# Reworking a nanobody against a bacterial hydrolase

The target is a bacterial hydrolase, or possibly one domain of it.

Target sequence: MNFNDKLILAIDFDGTIVDDAYPKIGRPKLFAFETLKRLQQDGHRLILWTYRSDVRLQEAVDFCQDNGLNFYAVNRSFPEEEFDSSKSRKIHADLFIDDRNIGGFIGWGEVYQILSNPNYNPLKLEKKKGFFYFFRR

Starting nanobody: EVQLVESGGGLVQPGGSLRLSCAASGYPFERYDFGWYRQAPGKGREFVAAILSEGFILYADSVKGRFTISRDNSKNTVYLQMNSLRAEDTAVYYCAATRYSPDSYDYWGQGTQVTVSS

A model of the two together, with the target as the first chain:
């Protein structure tokens, strides 16, 4: 695989990998782990980018590990990164996958097709009013 | 909303075959990603296969080469052809769907039992 096709993906946990039930861990969303593991196999790097901290963060990391998913880094741009007040709070990633996007979470099948299907046309949603229908409710 | 009804399960000998069907009704079939999960007694639900709306297909490593997922848009039906069945394939098989759009929801069928036994 060409290295130029590899991305750093920042992945939220609650509402994205699992249904949001914070502080508890909700049910895994359909195709979440399957998509993420496949993207990792394709050479993408995954960062867990979550509001969870301390014990709640470790619980999320352990849950993902139990489902066969290990992140390149957790709440940081790379594993060795140390934060201080002189550094940006925003991590360095190519894309952010999160349920708090305008329009909500698009679903793991959609994520995989956008990243992995060269013939996929994401603008198809606008033509079918899928995206704008959401806002008219 | 979509409703999913599985059929085609049953008792089969090791090495045998079964074809599962998942009939979908409701919102336009072609806008959904479909998949199969399975759950053996005392275990969690395990991914088996997915067929995405644009035709991309994913398989769990444990079934790759033995199972084939397909969809027939004219019949609003998703299929799972299971060949070379093994005892470890014994489980309740669930059809699942999610629609590609900002307002995604996960839908599940009631499940169909597959038992692989001598």
């Amino acid at each position: 695989m060409n290295f130029n096709d590899k991305l750093i993906l920042a992945i939220d946990f609650d509402g994205t990998i699992v249904d949001d039930a914070y502080p508890k861990i909700g049910r895994p969303k359909l195709f979440a782990f399957e998509t993420l593991k496949r993207l990792q196999q394709d050479g993408h790097r995954l960062i867990l980018w979550t509001y969870r901290s301390d014990v709640r963060l470790q619980e999320a990391v352990d849950f993902c590990q139990d489902n066969g998913l290990n992140f390149y880094a957790v709440n940081r741009s790379f594993p060795e990164e140390e934060f201080d007040s002189s550094k940006s709070r925003k991590i360095h990633a190519d894309l952010f996958i999160d349920d708090r996007n305008i329009g909500g979470f698009i679903g793991w099948g959609e994520v995989y097709q956008i990243l992995s299907n060269p013939n996929y046309n994401p603008l198809k949603l606008e033509k079918k009013k899928g995206f704008f229908y959401f806002f008219r409710r | 909303e979509v409703q999913l009804v599985e059929s085609g399960g049953g008792l089969v000998q090791p090495g045998g075959s079964l074809r599962l069907s998942c009939a979908a009704s409701g919102y336009p079939f072609e806008r959904y990603d479909f998949g199969w999960y399975r759950q053996a007694p005392g275990k969690g639900r395990e991914f088996v296969a997915a067929i995405l709306s644009e035709g991309f297909i994913l398989y769990a490593d444990s079934v790759k080469g033995r199972f084939t997922i397909s969809r027939d848009n004219s019949k609003n039906t998703v299929y799972l052809q299971m060949n070379s069945l093994r005892a470890e394939d014994t489980a309740v098989y669930y059809c699942a769907a999610t629609r590609y759009s900002p307002d995604s929801y996960d839908y599940w069928g009631q499940g169909t039992q597959v038992t692989v036994s001598s």

The site has two neighbouring parts. In one, a loop bearing Leu30 and Phe31 leads into a helix with Glu34 and Arg38. In the other, a glycine-rich loop around Phe105 leads into a helix with Glu110, Tyr112 and Gln113. Numbering is sequential along each chain and follows no antibody scheme.

Every structure and outcome here reflects what a prediction model makes of the interface, not an experiment. Each round makes substitutions in the baseline, the best nanobody so far, and is judged against it.

## Round 1

With Leu58 to Ile and Ser101 to Phe, predicted affinity is lower. In CDR2, Leu58 rests against the target's Arg38 and Tyr112, whereas Ile only grazes Glu34 and Arg38. Phe101 in CDR3 finds little to touch. The pose shifts, and framework Tyr37 loses its hydrogen bond to target Glu34.

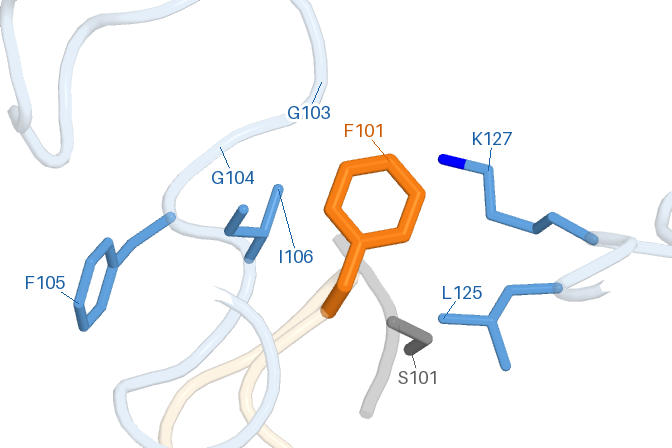
Ser101 to Phe near target Gly103, Phe105 and Ile106, with the old side chain gray, the new one orange and the target blue. In every panel, a dashed line is a polar contact in that particular model; the text follows the consensus of the predictions, so the two can differ.

## Round 2

Phe34 to Asn, Asp103 to Trp and Asp106 to Gly are together predicted to be very damaging. No reliable pose emerges. The substitutions remove Asp103's salt bridge to target Arg137 and the Asp106 side chain, which lies against target Leu30 and hydrogen-bonds to its backbone.

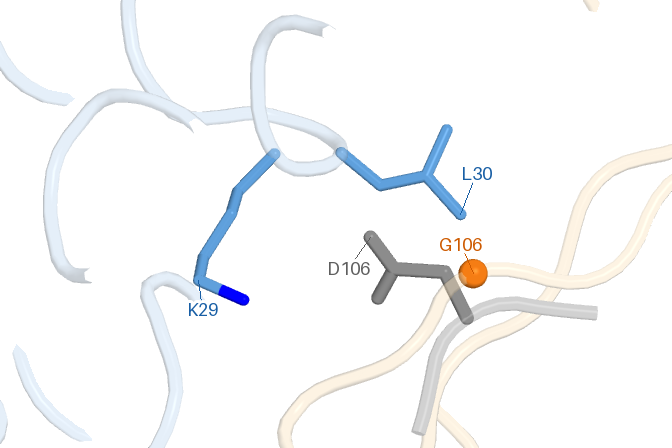
Asp106 to Gly beside target Lys29 and Leu30.

## Round 3

Asp33 to Thr, Leu52 to Val and Tyr59 to Asn give a much lower predicted affinity. The model cannot place this variant with confidence. Of the original residues, only Leu52 makes firm contact, with target Gly109 and Gln113, and the shorter Val may fail to reach them.

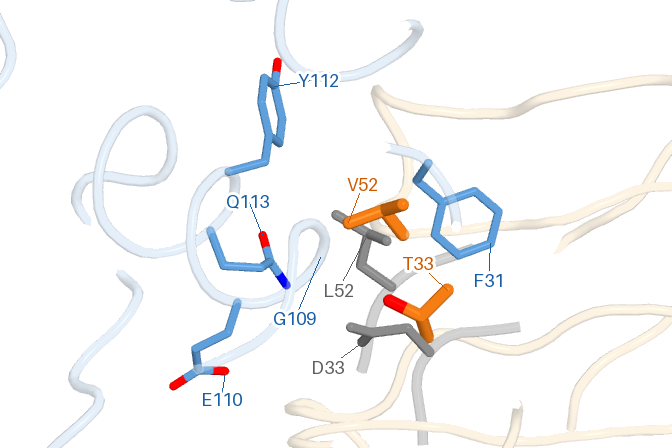
Leu52 to Val and Asp33 to Thr near target Phe31, Gly109 and Gln113.

## Round 4

The nanobody with Gly35 to Asn and Tyr100 to Met is expected to be a far weaker binder. Its pose is uncertain. Tyr100 had lain against target Glu110 and Leu125, while Gly35 sits close to target Phe31, where there may be little room for a side chain.

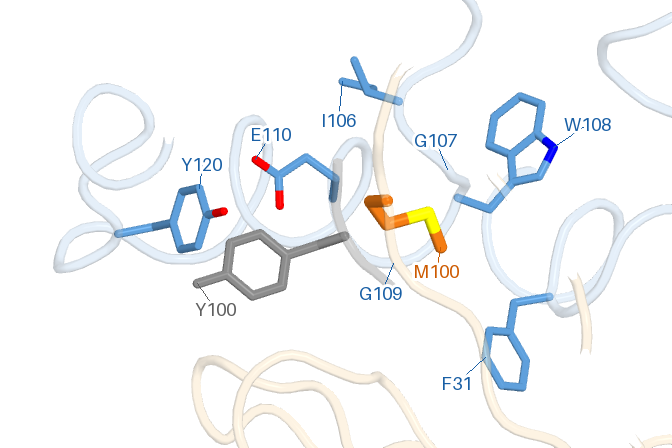
Tyr100 to Met, laid onto the earlier pose, near target Ile106, Glu110 and Tyr120.

## Round 5

Predicted affinity is far lower with Gly35 to Gln, Tyr100 to Ile and Asp103 to Glu. Again there is no dependable pose. Glu keeps the charge that pairs with target Arg137, so suspicion falls more on crowding at nanobody position 35 or the loss of Tyr100.

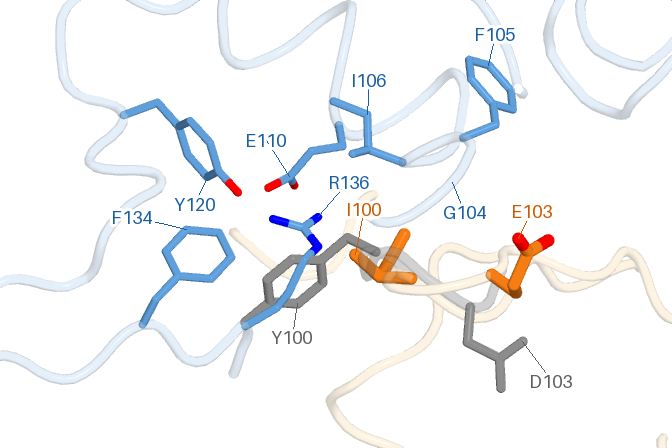
Tyr100 to Ile and Asp103 to Glu near target Phe105, Ile106 and Glu110.

## Round 6

Asp33 to Tyr with Phe56 to Tyr is predicted to be severely damaging. The complex has no well-defined arrangement. Phe56, which lies on target Tyr112 and Asn117, gains only a hydroxyl. The larger change is in CDR1, where a ring replacing Asp33 might crowd target Phe31 and Gly109.

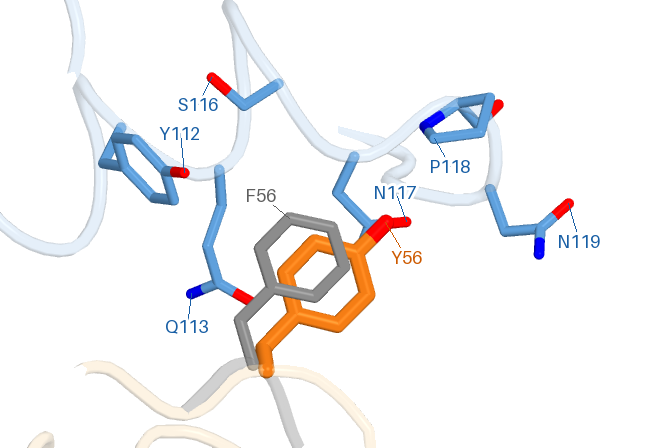
Phe56 to Tyr, laid onto the earlier pose, beside target Tyr112 and Asn117.

## Round 7

Leu58 to Val, Ser101 to Tyr and Asp106 to Trp make for a much weaker predicted binder. No trustworthy pose is available to explain it. Val may fall short of target Arg38 and Tyr112, and Trp is unlikely to reproduce Asp106's hydrogen bond to the target's Leu30 backbone.

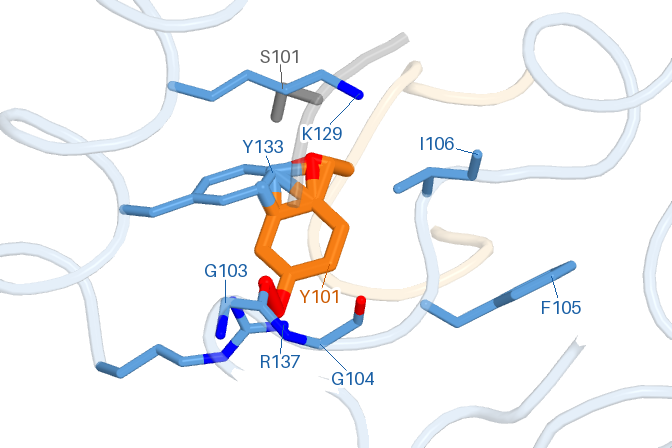
Ser101 to Tyr near target Gly103, Gly104 and Phe105.

## Round 8

After Gly35 to Val and Glu54 to Asn, predicted affinity is much lower. Asn54 hydrogen-bonds to target Gln113 but gives up the glutamate's packing and its salt bridge to target Lys124. The pose shifts, and target Phe31 loses the nanobody's Tyr37 and Thr98 while gaining Leu58. Val35 may be prising this pocket apart.

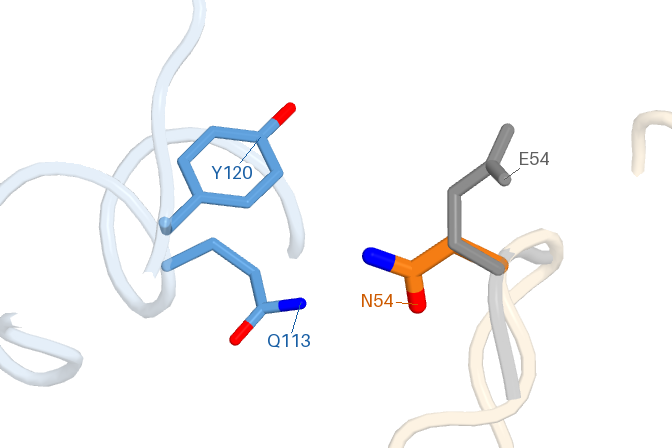
Glu54 to Asn near target Gln113 and Tyr120, with the old binder laid onto the new pose.

## Round 9

Phe56 to Asn and Pro102 to Asp are predicted to be tolerated, with little net change. Asn56 trades the ring's packing on target Tyr112 and Asn117 for a hydrogen bond to Asn117. Pro102 only brushed the target, and Asp102 makes no lasting contact. The baseline stays.

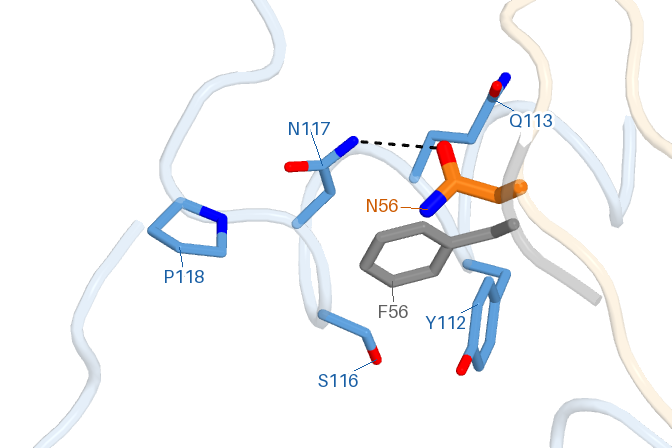
Phe56 to Asn beside target Tyr112 and Asn117.

## Round 10

Ala97 to Ser and Tyr107 to Phe leave predicted affinity about the same. Both CDR3 positions merely skim target Leu30 before and after, so adding or removing a hydroxyl probably matters little. Neither substitution is kept.

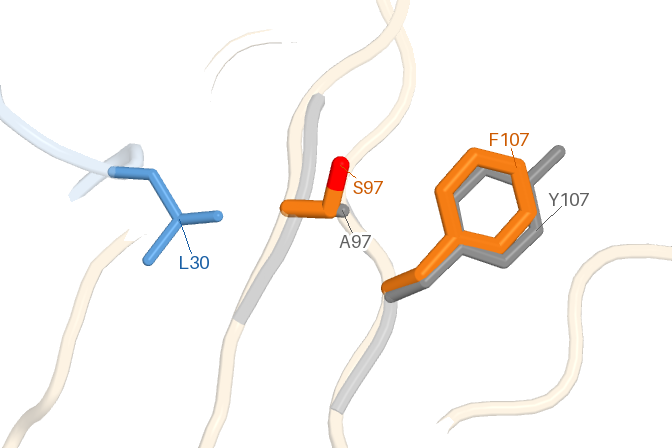
Ala97 to Ser and Tyr107 to Phe near target Leu30.

## Round 11

With Leu58 to Tyr and Pro102 to Asn, the nanobody is expected to be a weaker binder. Yet Tyr58 keeps the packing on target Arg38 and Tyr112 and adds a hydrogen bond to Thr35. Asn102 bonds to the target's Gly103 backbone, and Tyr100 to its Glu110. These gains do not explain the decline.

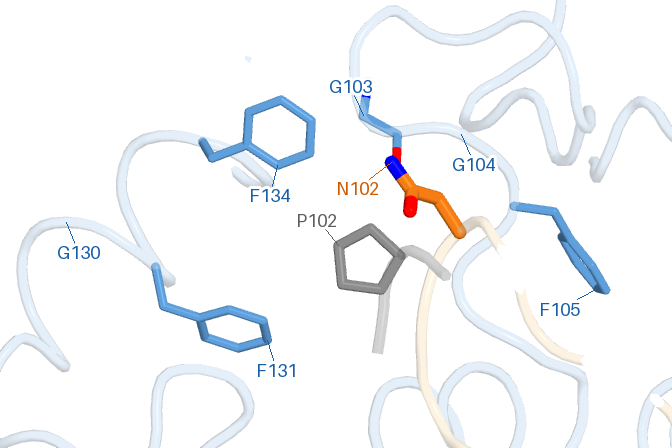
Pro102 to Asn near target Gly103, Gly104 and Phe105.

## Round 12

Leu52 to Glu and Asp106 to Tyr are predicted to be highly damaging. The model settles on no pose. Glu would put a charge where Leu packs against target Gly109 and Gln113, and Tyr replaces the short hydrogen-bonding side chain at target Leu30. Either could be costly.

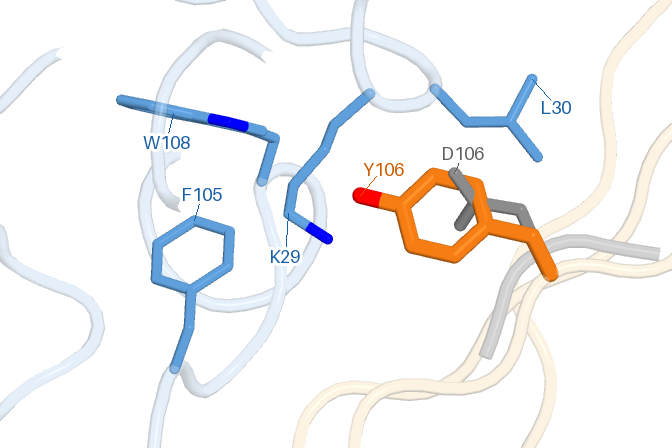
Asp106 to Tyr, laid onto the earlier pose, beside target Lys29 and Leu30.

## Round 13

Gly35 to Tyr with Phe56 to Glu gives a far lower predicted affinity. The placement is again unreliable. Glu removes the ring lying on target Tyr112, but that loss was tolerated in round 9. Every variant with a side chain at nanobody position 35 has fared badly, which suggests crowding, although none tests it alone.

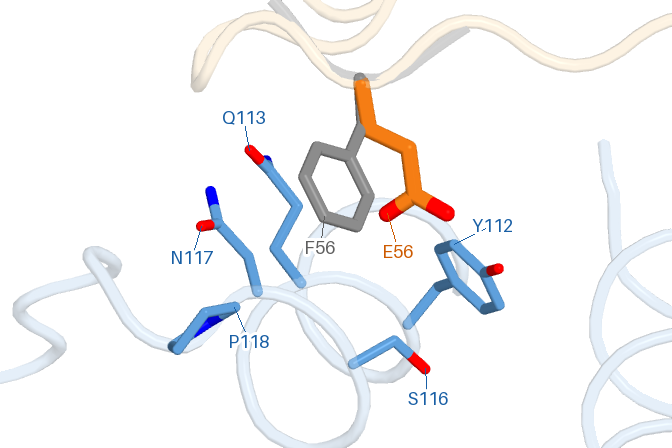
Phe56 to Glu, laid onto the earlier pose, near target Tyr112 and Asn117.

## Round 14

With Phe56 to Asn and Tyr100 to Arg, predicted affinity is higher. Arg100 forms a salt bridge with target Glu110 and a hydrogen bond to Tyr120. Asn56 both packs on target Tyr112 and Asn117 and bonds to the latter, while the nanobody's Ser53 backbone bonds to target Gln113. The neutral round 9 also carried Asn56, which points toward Arg100 without isolating it. Both substitutions enter the baseline.

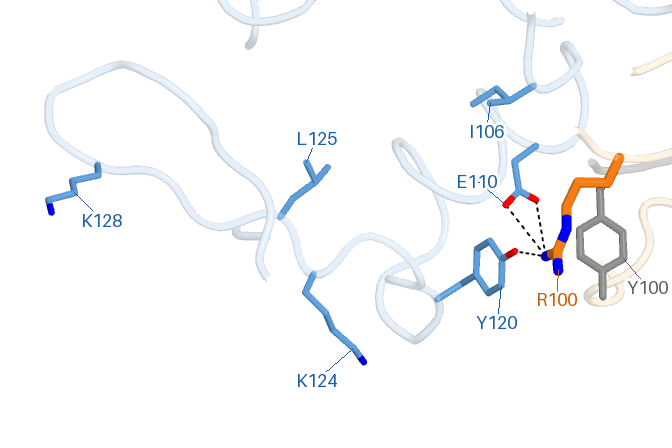
Tyr100 to Arg near target Ile106, Glu110 and Tyr120.

## Round 15

Arg100 back to Tyr, together with Ser104 to Ala, is expected to give a much weaker binder. Tyr100 lies against target Ile106 and Glu110 but loses the salt bridge and the bond to Tyr120. Ala104 loses the serine's hydrogen bonding with the target's Phe105 backbone, and Ser53 lets go of target Gln113. CDR3 may have shed too much polar anchoring at once.

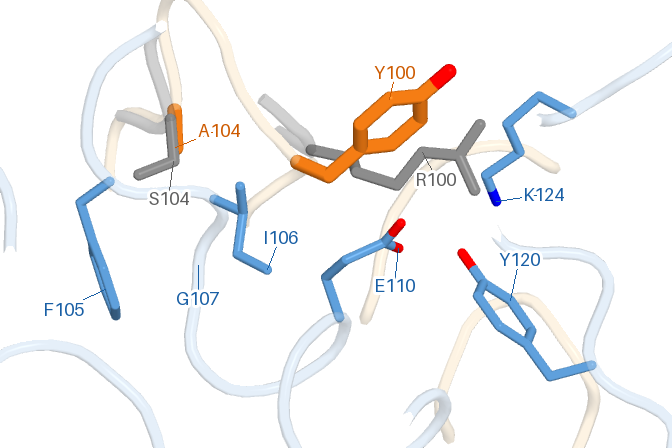
Arg100 to Tyr and Ser104 to Ala near target Phe105, Glu110 and Tyr120.

## Round 16

Leu52 to Phe, Ile57 to Thr and Ser104 to Asn are predicted to be advantageous. Phe52 keeps the contacts with target Gly109, Tyr112 and Gln113 and also reaches Phe31, linking the two parts of the site. Asn104 switches from the target's Phe105 backbone to its Lys29, and Thr57 hardly touches the target.

Arg100 now rests on target Ile106 and loses its salt bridge, so that pairing appears dispensable. The better-filled space around Phe52 is a plausible source of the gain, and all three substitutions are carried forward.

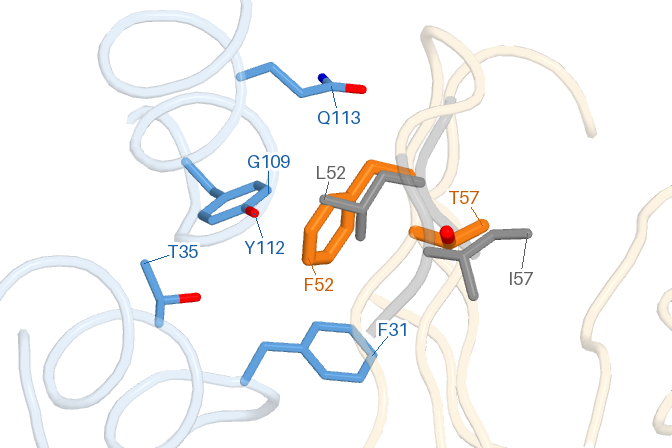
Leu52 to Phe and Ile57 to Thr near target Phe31, Tyr112 and Gln113.

## Round 17

Predicted affinity is far lower with Phe52 back to Leu and Leu58 to Phe. Leu52 no longer reaches target Phe31. Phe58 adds contact with target Thr35, but Tyr37 loses its bond to target Glu34, and Asn56 its packing on target Gln113 and Asn117. Arg100 regains its salt bridge, evidently without compensating. A ring seems better placed at nanobody position 52 than at 58.

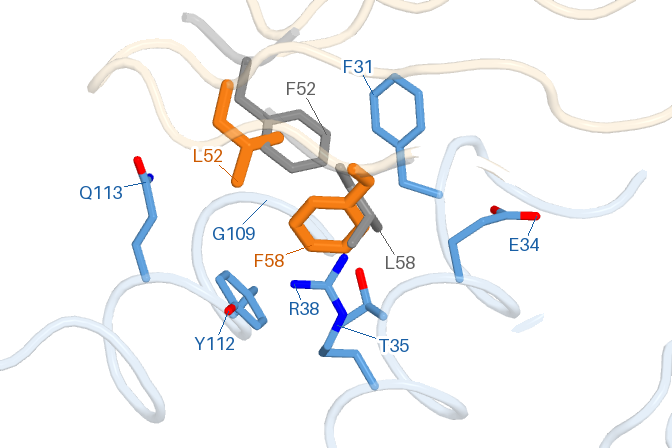
Phe52 to Leu and Leu58 to Phe among target Phe31, Glu34, Arg38 and Tyr112.

## Round 18

Ser53 to Thr and Ser101 to Tyr leave predicted affinity essentially unchanged. Thr53 hydrogen-bonds to target Gln113, and Arg100 pairs with target Glu110 again. Tyr101 rests on target Gly103 but gives up the bonding to the Phe105 backbone that Ser101 makes in this baseline, and Asn104 releases target Lys29. Gains and losses seem to cancel, and the baseline stays.

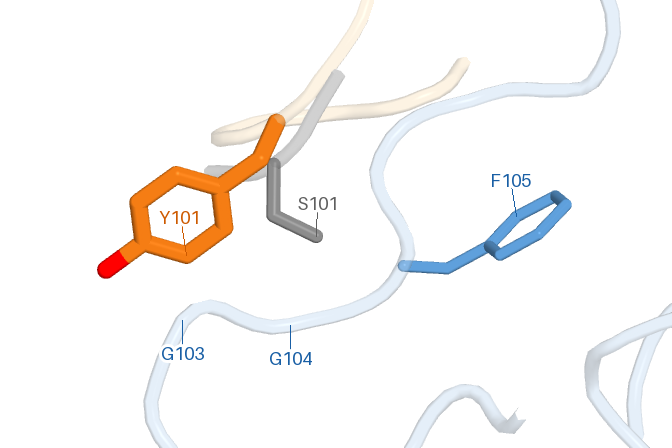
Ser101 to Tyr beside target Gly103, Gly104 and Phe105.

## The resulting nanobody

The best design comes from round 16 and carries Leu52 to Phe, Phe56 to Asn, Ile57 to Thr, Tyr100 to Arg and Ser104 to Asn. Its interface is confidently modelled, and it is expected to be a far stronger binder than the start.

Final sequence: EVQLVESGGGLVQPGGSLRLSCAASGYPFERYDFGWYRQAPGKGREFVAAIFSEGNTLYADSVKGRFTISRDNSKNTVYLQMNSLRAEDTAVYYCAATRRSPDNYDYWGQGTQVTVSS

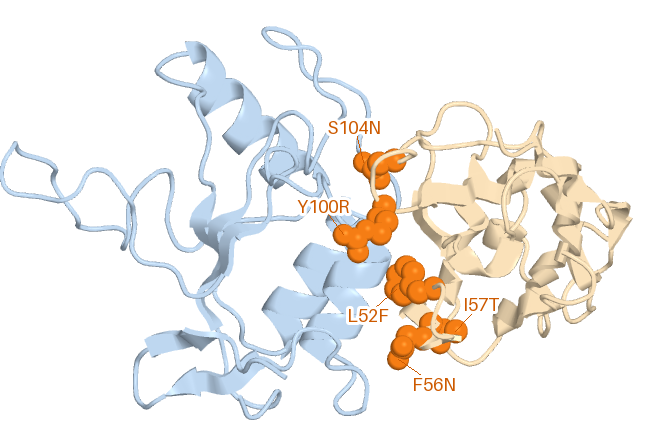
The final complex, with the target pale blue, the binder pale orange and the side chains that differ from the start as orange spheres.

## What this target wants

The predictions favor a snug, largely hydrophobic cradle for target Leu30 and Phe31. The nanobody builds it from Tyr37, Phe47, Ala50, Ala96, Thr98 and Trp108, with Tyr37 and Asp106 hydrogen-bonding to the loop's backbone. In CDR2 they favor an aromatic ring at 52 spanning target Phe31 and Tyr112, Leu at 58 against target Arg38, and Glu54 against target Gln113. A small amide at 56 suffices to engage target Asn117.

In CDR3 the favored side chains are polar: Arg100 along target Ile106, Ser101 at the target's Phe105 backbone and Asn104 at its Lys29. Extra hydrogen bonds or salt bridges do not by themselves raise predicted affinity.

The predictions argue against any of the side chains tried at nanobody position 35, a smaller or charged residue at 52, and replacing Asp33, Leu58 or Asp106. Because substitutions always came in groups, these preferences are inferred from recurring patterns.